# Covering a Helix and a Strand Edge: A Minibinder for the Protease Prp

## The surface being covered

The binder lies across an exposed helix of its target and reaches over to a neighboring strand edge, a surface that is greasy along its middle and dotted with acidic and amide side chains at its margins. The target is Prp, the ribosomal processing cysteine protease, from a Lachnospiraceae bacterium. Every structure and every outcome described here is computed; none has been measured in the laboratory.

Target sequence: MIRVTVLKDQNLYREFSCIGHAGFDEYGQDIVCAAVSMLVINTINSISSFTKDAISVSSNEEEGRIVCQLPESYSDGCKLLIDSMLLGIREVSEQYGPEFITLTIKEV

The binder is a 77-residue minibinder that meets this surface with its first and third helices.

Starting design: MKKMYLRALDALIRHYGRSDKPEDQELVELLKEFREKYENASEEEAKKIERKIEIIALILFFGGEGGVAAAIAILTA

Predicted starting complex, target first:
Amino acid sequence: MIRVTVLKDQNLYREFSCIGHAGFDEYGQDIVCAAVSMLVINTINSISSFTKDAISVSSNEEEGRIVCQLPESYSDGCKLLIDSMLLGIREVSEQYGPEFITLTIKEV
Amino acid sequence: MKKMYLRALDALIRHYGRSDKPEDQELVELLKEFREKYENASEEEAKKIERKIEIIALILFFGGEGGVAAAIAILTA
């Protein structure tokens, strides 16, 4: 199962995080976890490549966790890339259900 | 991050390794070679490999029937 959490302050993204927990024999959960984690990582790399926004990225390899924190303000391009990532994550969440993936958006 | 990329490769190898389709078996062999290349890569080479892993995983998961052929093309480029 993979968990994606987004922290918002009104209309501003503050942080998004992804934590995956792969089992050896959990067919389908492993590939969903791989796809979503790569989508999150590819989005982070896209923000760094295409924008000048100062994002902060941290990870914990033992937990399979990655966290991306946003600056106080960020470009329209950064917003678009995050919205694109969430579109993909929402589609996966709707198709596979909560045993495979959860997406939580929290107001802070 | 290296463990997250290795887990992604291993998930793909396991998934396609269950198939008896020749194209899927070709993909698995290429993924295994790519995994070994990644484990032995310099920091500069590893970043290039990581970008390919990201795209390969997305193409295979979201790409439908053409995804395997596209992934093979990326792995052999």
């Amino acid at each position: 199962m993979i968990r994606v959490t987004v922290l918002k302050d009104q209309n501003l993204y503050r942080e998004f995080s992804c934590i995956g927990h792969a089992g050896f024999d959990e067919y389908g959960q492993d590939i969903v976890c791989a796809a979503v984690s790569m989508l999150v990582i590819n989005t982070i790399n896209s923000i760094s490549s295409f924008t000048k926004d100062a994002i902060s990225v941290s990870s914990n390899e033992e937990e399979g966790r990655i966290v991306c924190q946003l600056p106080e303000s960020y470009s329209d391009g950064c917003k678009l890339l995050i919205d694109s990532m969430l579109l993909g994550i929402r589609e996966v969440s709707e198709q596979y259900g909560p045993e495979f993936i959860t997406l939580t958006i929290k107001e802070v | 991050m290296k463990k997250m990329y290795l887990r992604a490769l291993d998930a793909l190898i396991r998934h396609y390794g269950r198939s008896d389709k020749p194209e899927d078996q070709e993909l698995v062999e290429l993924l295994k070679e790519f995994r070994e290349k990644y484990e032995n890569a310099s920091e500069e080479e590893a970043k290039k490999i990581e970008r390919k892993i990201e795209i390969i995983a997305l193409i295979l998961f979201f790409g439908g029937e053409g995804g395997v052929a596209a992934a093979i093309a990326i792995l052999t480029a």

On the target, the central helix offers I31, A34, A35, M38 and I41 as a nonpolar stripe, with D30 near one end and N42 and N45 near the other. E61 and I66 lie on the strand side, and V92 and Y96 belong to another helix. In the starting design, binder helix 1 places Y5, A8, A11 and L12 along the stripe, while M1, K3, M4 and R7 reach toward E61, E62 and I66. Binder helix 3 adds E54, A57, L58, F61 and F62. This design is the first incumbent, and each variant below is compared with the incumbent of its moment.

## Along the central target helix

The complex between the target and the A11H variant is predicted to bind far less tightly than the incumbent. In the incumbent, the binder's A11 is a small side chain resting against the target's D30. The model finds no reliable placement for the histidine variant, so its new contacts cannot be read. The likely reason is size: a bulky ring replaces a methyl group where the helices run close. The incumbent stays.

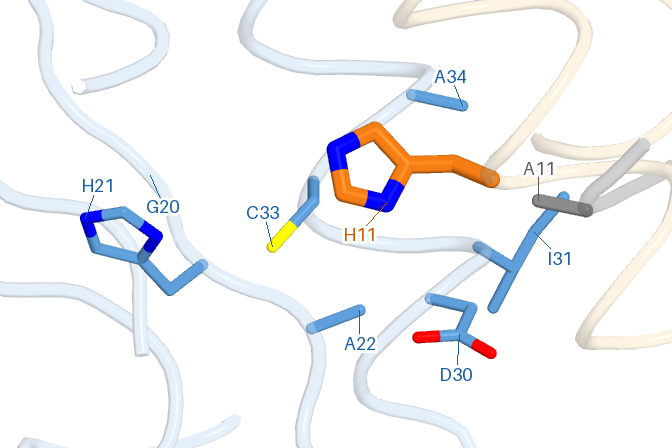
A11H in the binder, old side chain gray and new one orange, with target residues D30, I31 and A34 among those in blue. Each close-up shows one of several predicted models, with close polar atoms joined by dashes; the discussion ignores those that don't recur across predictions.

Introduce E54Q and what you get, by prediction, is a large decline in binding. The binder's E54, on helix 3, hydrogen-bonds to the target's N42 and N45 and packs against N42. Glutamine is nearly the same size but carries no charge, and the model cannot place the variant with confidence. Losing the negative charge beside two amide side chains may be what hurts. The incumbent is unchanged.

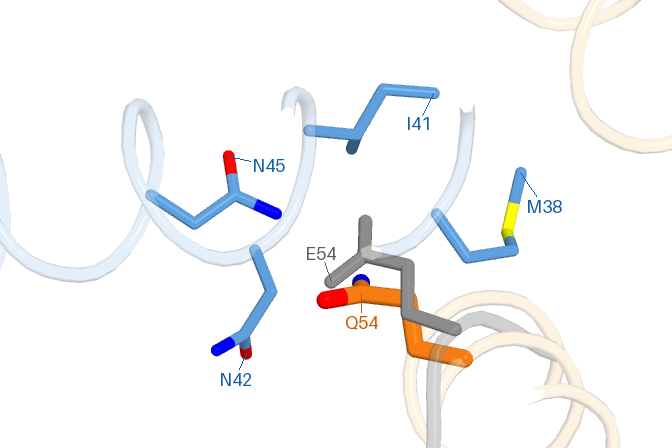
E54Q in the binder, near target residues M38, I41, N42 and N45.

Our calculations indicate that A57V is neutral toward complex formation with the target. The binder's A57 touches the target's M38; V57 touches M38, A34 and A35. Elsewhere the binder gives something back: A8 loses M38, L12 loses I31, and E54 no longer packs on N42, though L58 gains M38. The gains and losses plausibly offset each other. With no predicted advantage, the mutation is not carried forward.

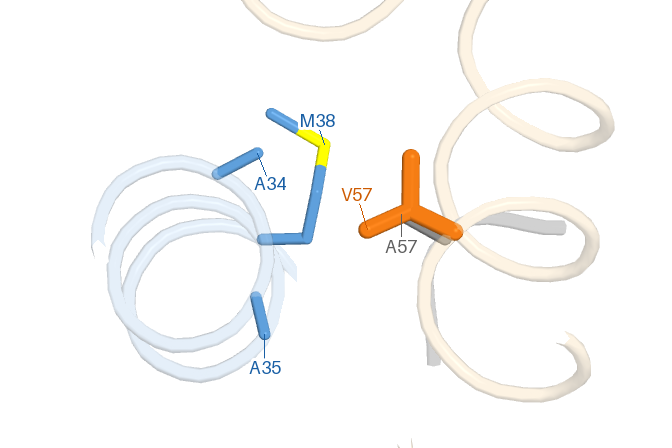
A57V in the binder, near target residues A34, A35 and M38.

When Y5R is introduced into the incumbent, predicted binding to the target declines sharply. The binder's Y5 lays an aromatic ring against the target's M38 and I41. Arginine is long enough to reach them but brings a positive charge to a nonpolar patch, a probable cause of the loss. No dependable pose emerges for the variant, so where R5 goes is unknown. Y5 remains.

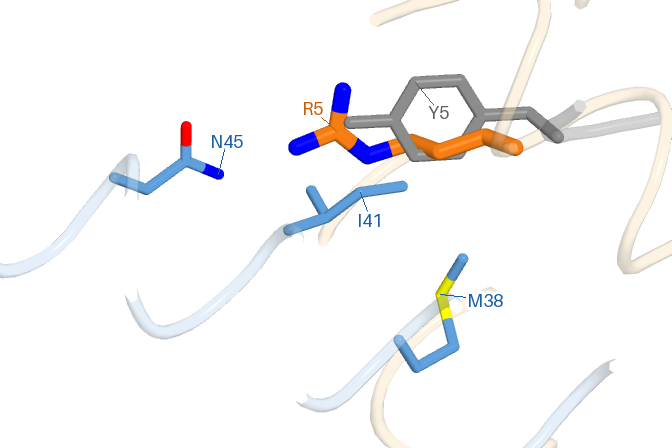
Y5R in the binder, near target residues M38, I41 and N45.

Following A8V, the complex with the target is predicted to be much less stable. The binder's A8 sits on the target's A34 and M38, in the middle of the nonpolar stripe. Valine is also nonpolar, so greasiness is not the issue; its extra bulk probably is. The model offers no trustworthy arrangement to confirm this. The incumbent keeps A8.

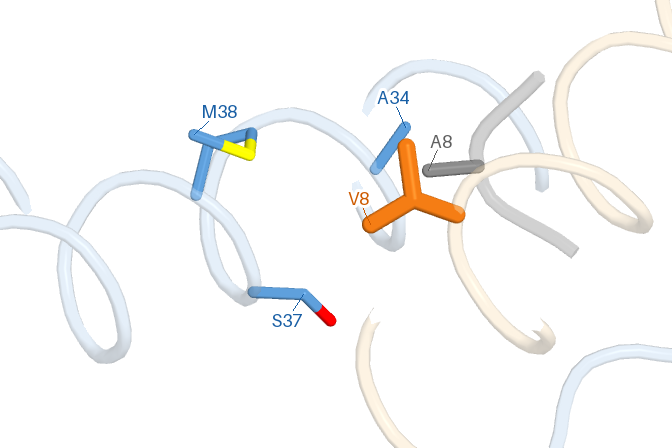
A8V in the binder, near target residues A34, S37 and M38.

Flag on A11R: a possible affinity loss, and a large one by prediction. This variant returns to the binder residue that rests on the target's D30. Arginine could in principle pair with that acid, yet the model again reaches no reliable pose. Histidine and arginine differ in charge but are both much larger than alanine, so size is the reading that fits both variants. A11 stays.

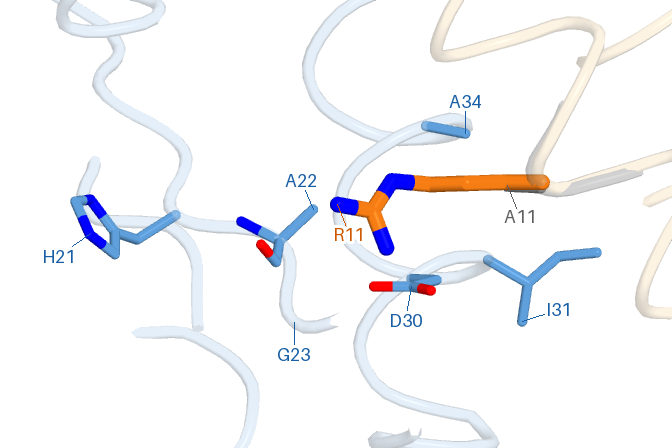
A11R in the binder, laid onto the earlier design's pose, near target residues A22, D30, I31 and A34.

## The strand edge and the amide pair

The complex between the target and the M4F variant is predicted to bind more tightly than the incumbent. The binder's M4 touches only I66 of the target, whereas F4 touches I41, E61, G64 and I66. A broad aromatic side chain plausibly covers more of this mostly nonpolar patch. Nearby, the backbone of K2 gains a hydrogen bond to E61, R14 gains packing on D25, and the R7 side chain gives up its hydrogen bond to the backbone of E61. M4F is carried forward, and the design containing it becomes the incumbent.

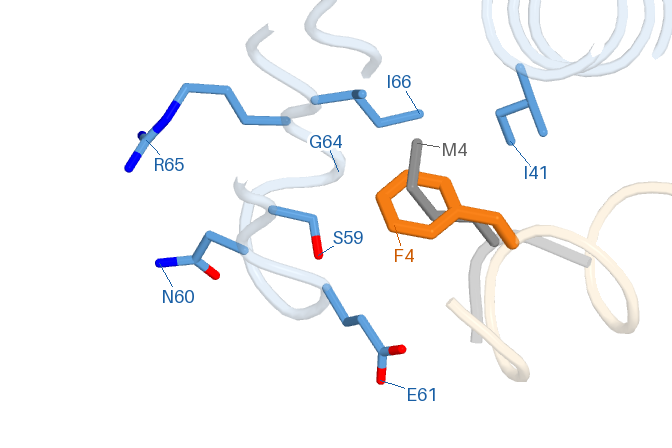
M4F in the binder, near target residues I41, E61, G64 and I66.

Introduce E54T and the prediction is a large decline in binding. E54 now packs on the target's I41 and N42 and hydrogen-bonds to N42 and N45. T54 keeps only the packing on N42. Threonine is shorter than glutamate and uncharged; since the similarly sized glutamine also fares badly here, loss of the charge is the explanation common to both. New contacts from F4 to S59 and from R7 to the backbone of E61 do not rescue the variant. The incumbent stands.

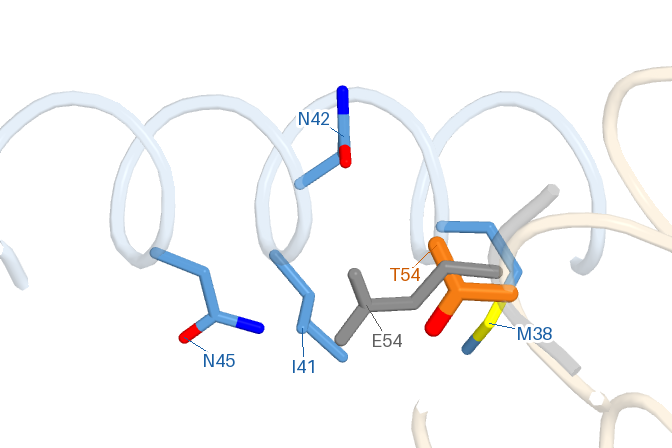
E54T in the binder, near target residues M38, I41, N42 and N45.

Our calculations indicate that F4H strongly disfavors complex formation with the target. The incumbent's F4 packs on the target's I41, E61, G64 and I66. Histidine is aromatic too, but smaller and more polar, which probably suits the isoleucines less well. The model gives no confident position for H4, so the lost contacts cannot be itemized. F4 is retained.

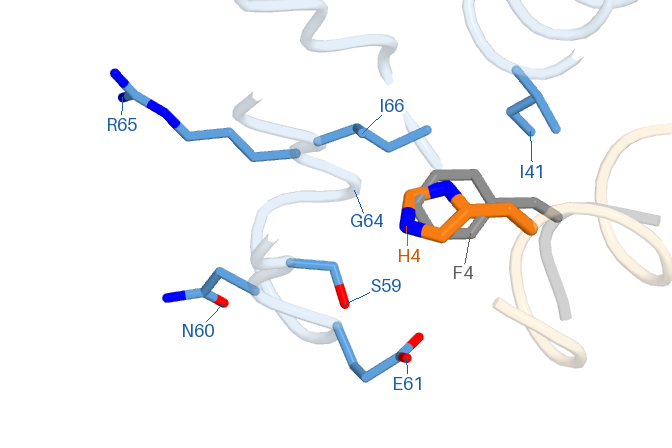
F4H in the binder, near target residues I41, E61, G64 and I66.

When R7K is introduced into the incumbent, predicted binding to the target holds steady. The binder's R7 makes only slight contact with the target's A22 and E61 at this stage, and K7 makes no lasting contact at all. R14 also loses its packing on D25. Both side chains are positively charged, and with so little contact to lose, a small effect is unsurprising. The incumbent keeps R7.

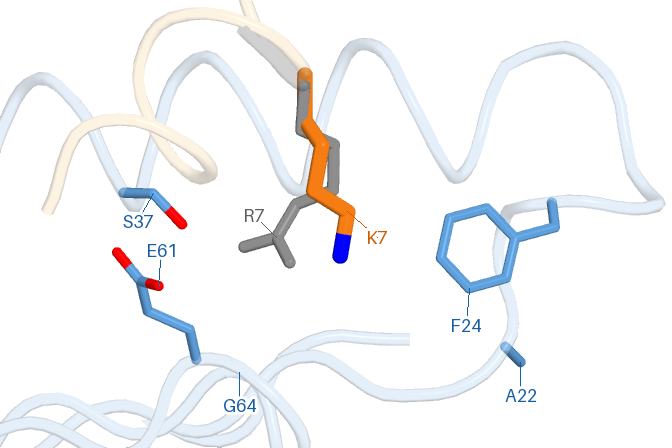
R7K in the binder, near target residues A22, S37, E61 and G64.

## The greasy face of helix 3 and the approach to E61

Following L58F, the complex with the target is predicted to be much less stable. The binder's L58 packs on the target's L39 and N42. Phenylalanine preserves the nonpolar character but is larger and more rigid, so a poor fit is the likeliest cause. No credible pose is available to show how the ring would sit. L58 stays.

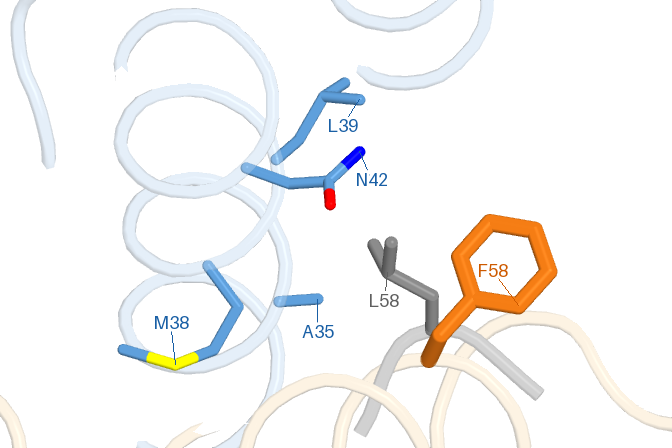
L58F in the binder, near target residues A35, M38, L39 and N42.

Flag on F61L: a possible affinity loss, by prediction a clear one though not among the largest. The binder's F61 touches five target residues: I31, V32, A35, V92 and Y96. L61 keeps all but I31. Binder residues E54 and L58 also lose packing, on I41 and N42 respectively, while A8 gains A34. The smaller side chain probably fills this nonpolar pocket less completely. The incumbent keeps F61.

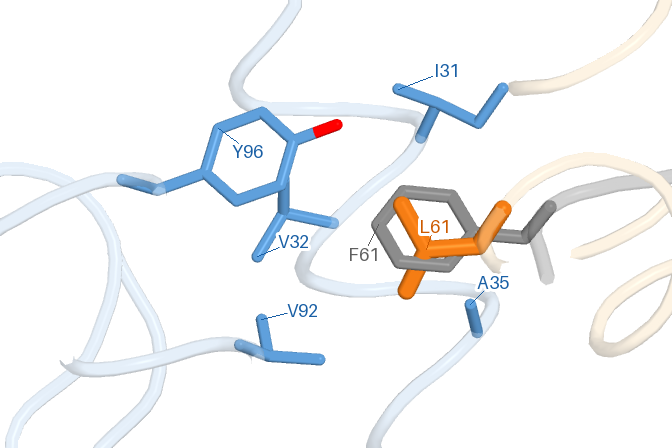
F61L in the binder, near target residues I31, V32, A35, V92 and Y96.

The complex between the target and the K3F variant is predicted to bind far more tightly than the incumbent. This is surprising on charge alone, because lysine sits beside the target's acidic E61 and phenylalanine cannot pair with it. Both side chains pack on E61, so the contacts at position 3 do not explain the gain. Around it, M1 gains I66, F4 gains S59 and Y5 gains a hydrogen bond to N45, while M1 and K2 lose backbone hydrogen bonds to E61. These shifts may contribute. K3F joins M4F in the new incumbent.

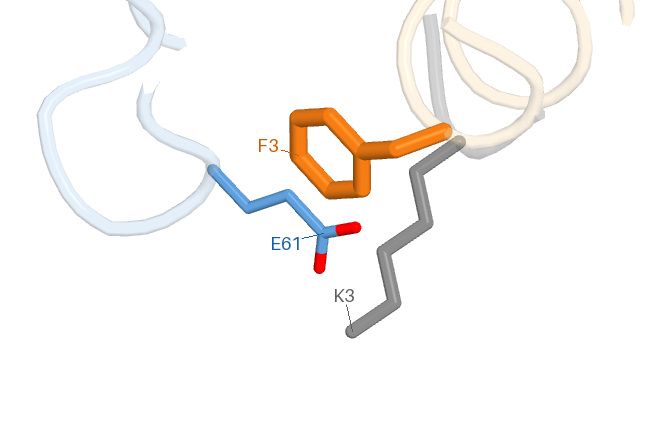
K3F in the binder, near target residue E61.

Introduce F61I and what you get, by prediction, is an improvement in binding. I61 touches the same five target residues as F61: I31, V32, A35, V92 and Y96. The contact list therefore does not account for the gain, though a compact, branched side chain may fit the nonpolar pocket better. Elsewhere, F4 gains R65, R14 gains D30, and L12 trades I31 for A34. F61I is carried forward, so the incumbent now holds K3F, M4F and F61I.

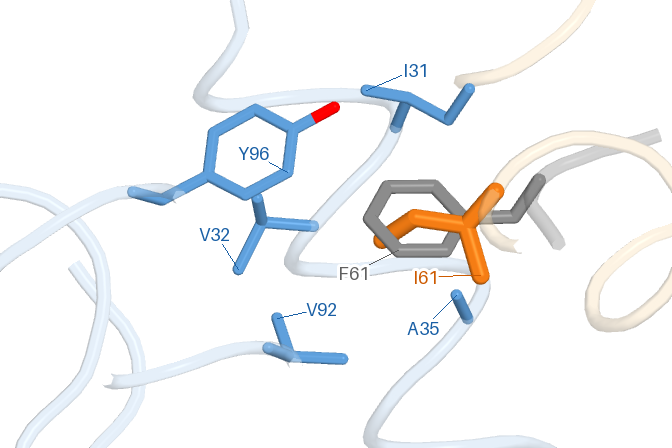
F61I in the binder, near target residues I31, V32, A35, V92 and Y96.

## The rim, the helix crossing and position 3 again

Our calculations indicate that H15L strongly disfavors complex formation with the target. The binder's H15 packs on the target's Y27 and I31. Leucine should tolerate I31 but lacks the polar, aromatic character of histidine, which may matter beside Y27. The variant has no pose firm enough to test that idea. H15 remains.

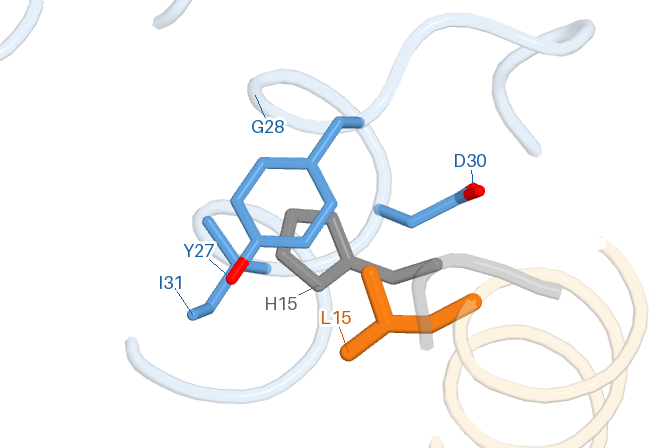
H15L in the binder, near target residues Y27, G28, D30 and I31.

When R51K is introduced into the incumbent, predicted binding to the target holds steady. The binder's R51, on helix 3, only grazes the target's N45, and K51 has no consistent contact. The positive charge is preserved and there is almost nothing to lose. The mutation is not adopted.

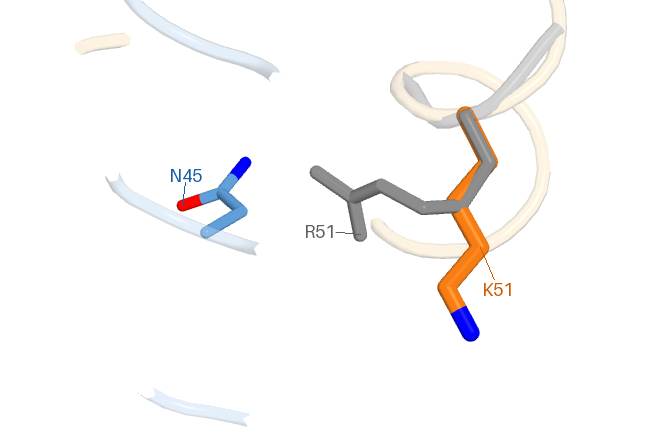
R51K in the binder, near target residue N45.

Following A57G, the complex with the target is predicted to be much less stable. A57 packs on the target's M38; G57 only skims A35. Glycine removes the side chain and also makes a helix more flexible, either of which could be costly. F4 loses R65 and R14 loses D30, while R7 gains a hydrogen bond to S37. The incumbent keeps A57.

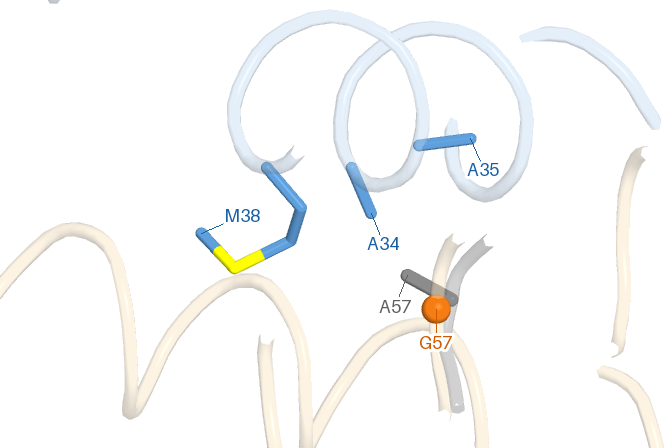
A57G in the binder, near target residues A34, A35 and M38.

Flag on F3K: a possible affinity loss, predicted to be large. This variant puts the original lysine back while keeping F4 and I61. K3 still packs on the target's E61, so its own contacts again reveal little. R7, however, gives up its hydrogen bond to the backbone of G20 and its packing on A22, taking a hydrogen bond to the backbone of E61 instead. The result agrees with the gain predicted for K3F. F3 stays.

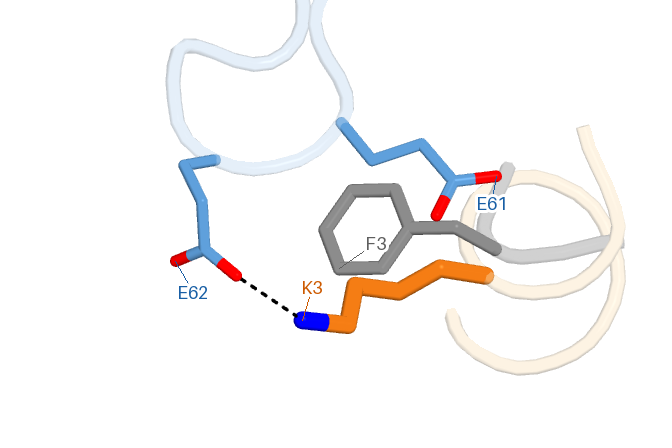
F3K in the binder, near target residues E61 and E62.

The complex between the target and the L12G variant is predicted to bind far less tightly than the incumbent. The binder's L12 packs on the target's A34, while G12 makes only fleeting contact with I31. Removing a large nonpolar side chain from the middle of helix 1 probably leaves the stripe poorly covered. F4 also loses R65, Y5 its hydrogen bond to N45, and A8 its packing on A34. The incumbent keeps L12.

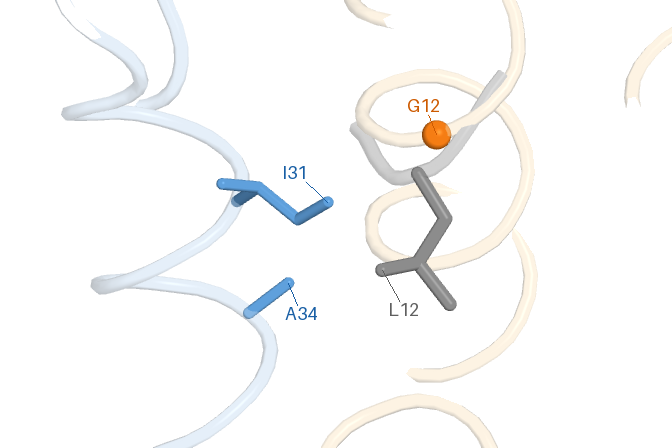
L12G in the binder, near target residues I31 and A34.

The last incumbent is thus the best design overall: the starting sequence with K3F, M4F and F61I, predicted to bind far better than the start.

Final design: MKFFYLRALDALIRHYGRSDKPEDQELVELLKEFREKYENASEEEAKKIERKIEIIALILIFGGEGGVAAAIAILTA

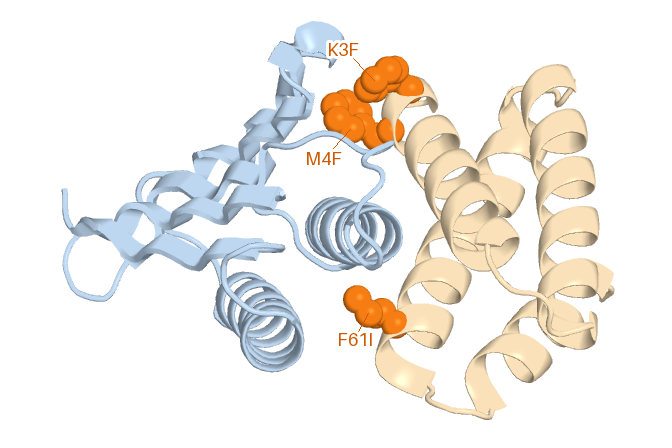
The whole final complex, target pale blue and binder pale orange, with the side chains that differ from the start shown as orange spheres.

## What this target wants from a binder

The predictions favor a closely fitted nonpolar core. Along the target's central helix, binder positions 8 and 11 favor alanine: valine at 8, and histidine or arginine at 11, are all predicted to cost a great deal. Position 12 favors leucine over glycine, and position 5 favors tyrosine over arginine, facing M38 and I41. Position 57 needs a small side chain but not an absent one, since alanine and valine come out level and glycine falls far behind.

At the strand edge, position 4 favors phenylalanine, ahead of both methionine and histidine, against I41 and I66. Position 3 favors phenylalanine over lysine in both directions tested, even beside E61, although the contacts leave the reason open.

On helix 3, position 58 favors leucine over phenylalanine. Position 61, facing I31, V32, A35, V92 and Y96, favors isoleucine over phenylalanine, and phenylalanine over leucine; the leucine test preceded K3F, so the two comparisons rest on different backgrounds.

The polar margin is selective. Position 54 favors glutamate next to N42 and N45, with neither glutamine nor threonine an adequate substitute, and position 15 favors histidine over leucine near Y27. Positions 7 and 51 accept either arginine or lysine. In the final model, R14 forms a salt bridge with D30 and R18 hydrogen-bonds to the backbone of D25; neither was varied, so their importance is untested.

What the predictions advise against is bulk where the helices pack closely, charge on the M38 and I41 patch, glycine within the contacting helices, and the assumption that an acidic target residue must always be met with a basic one.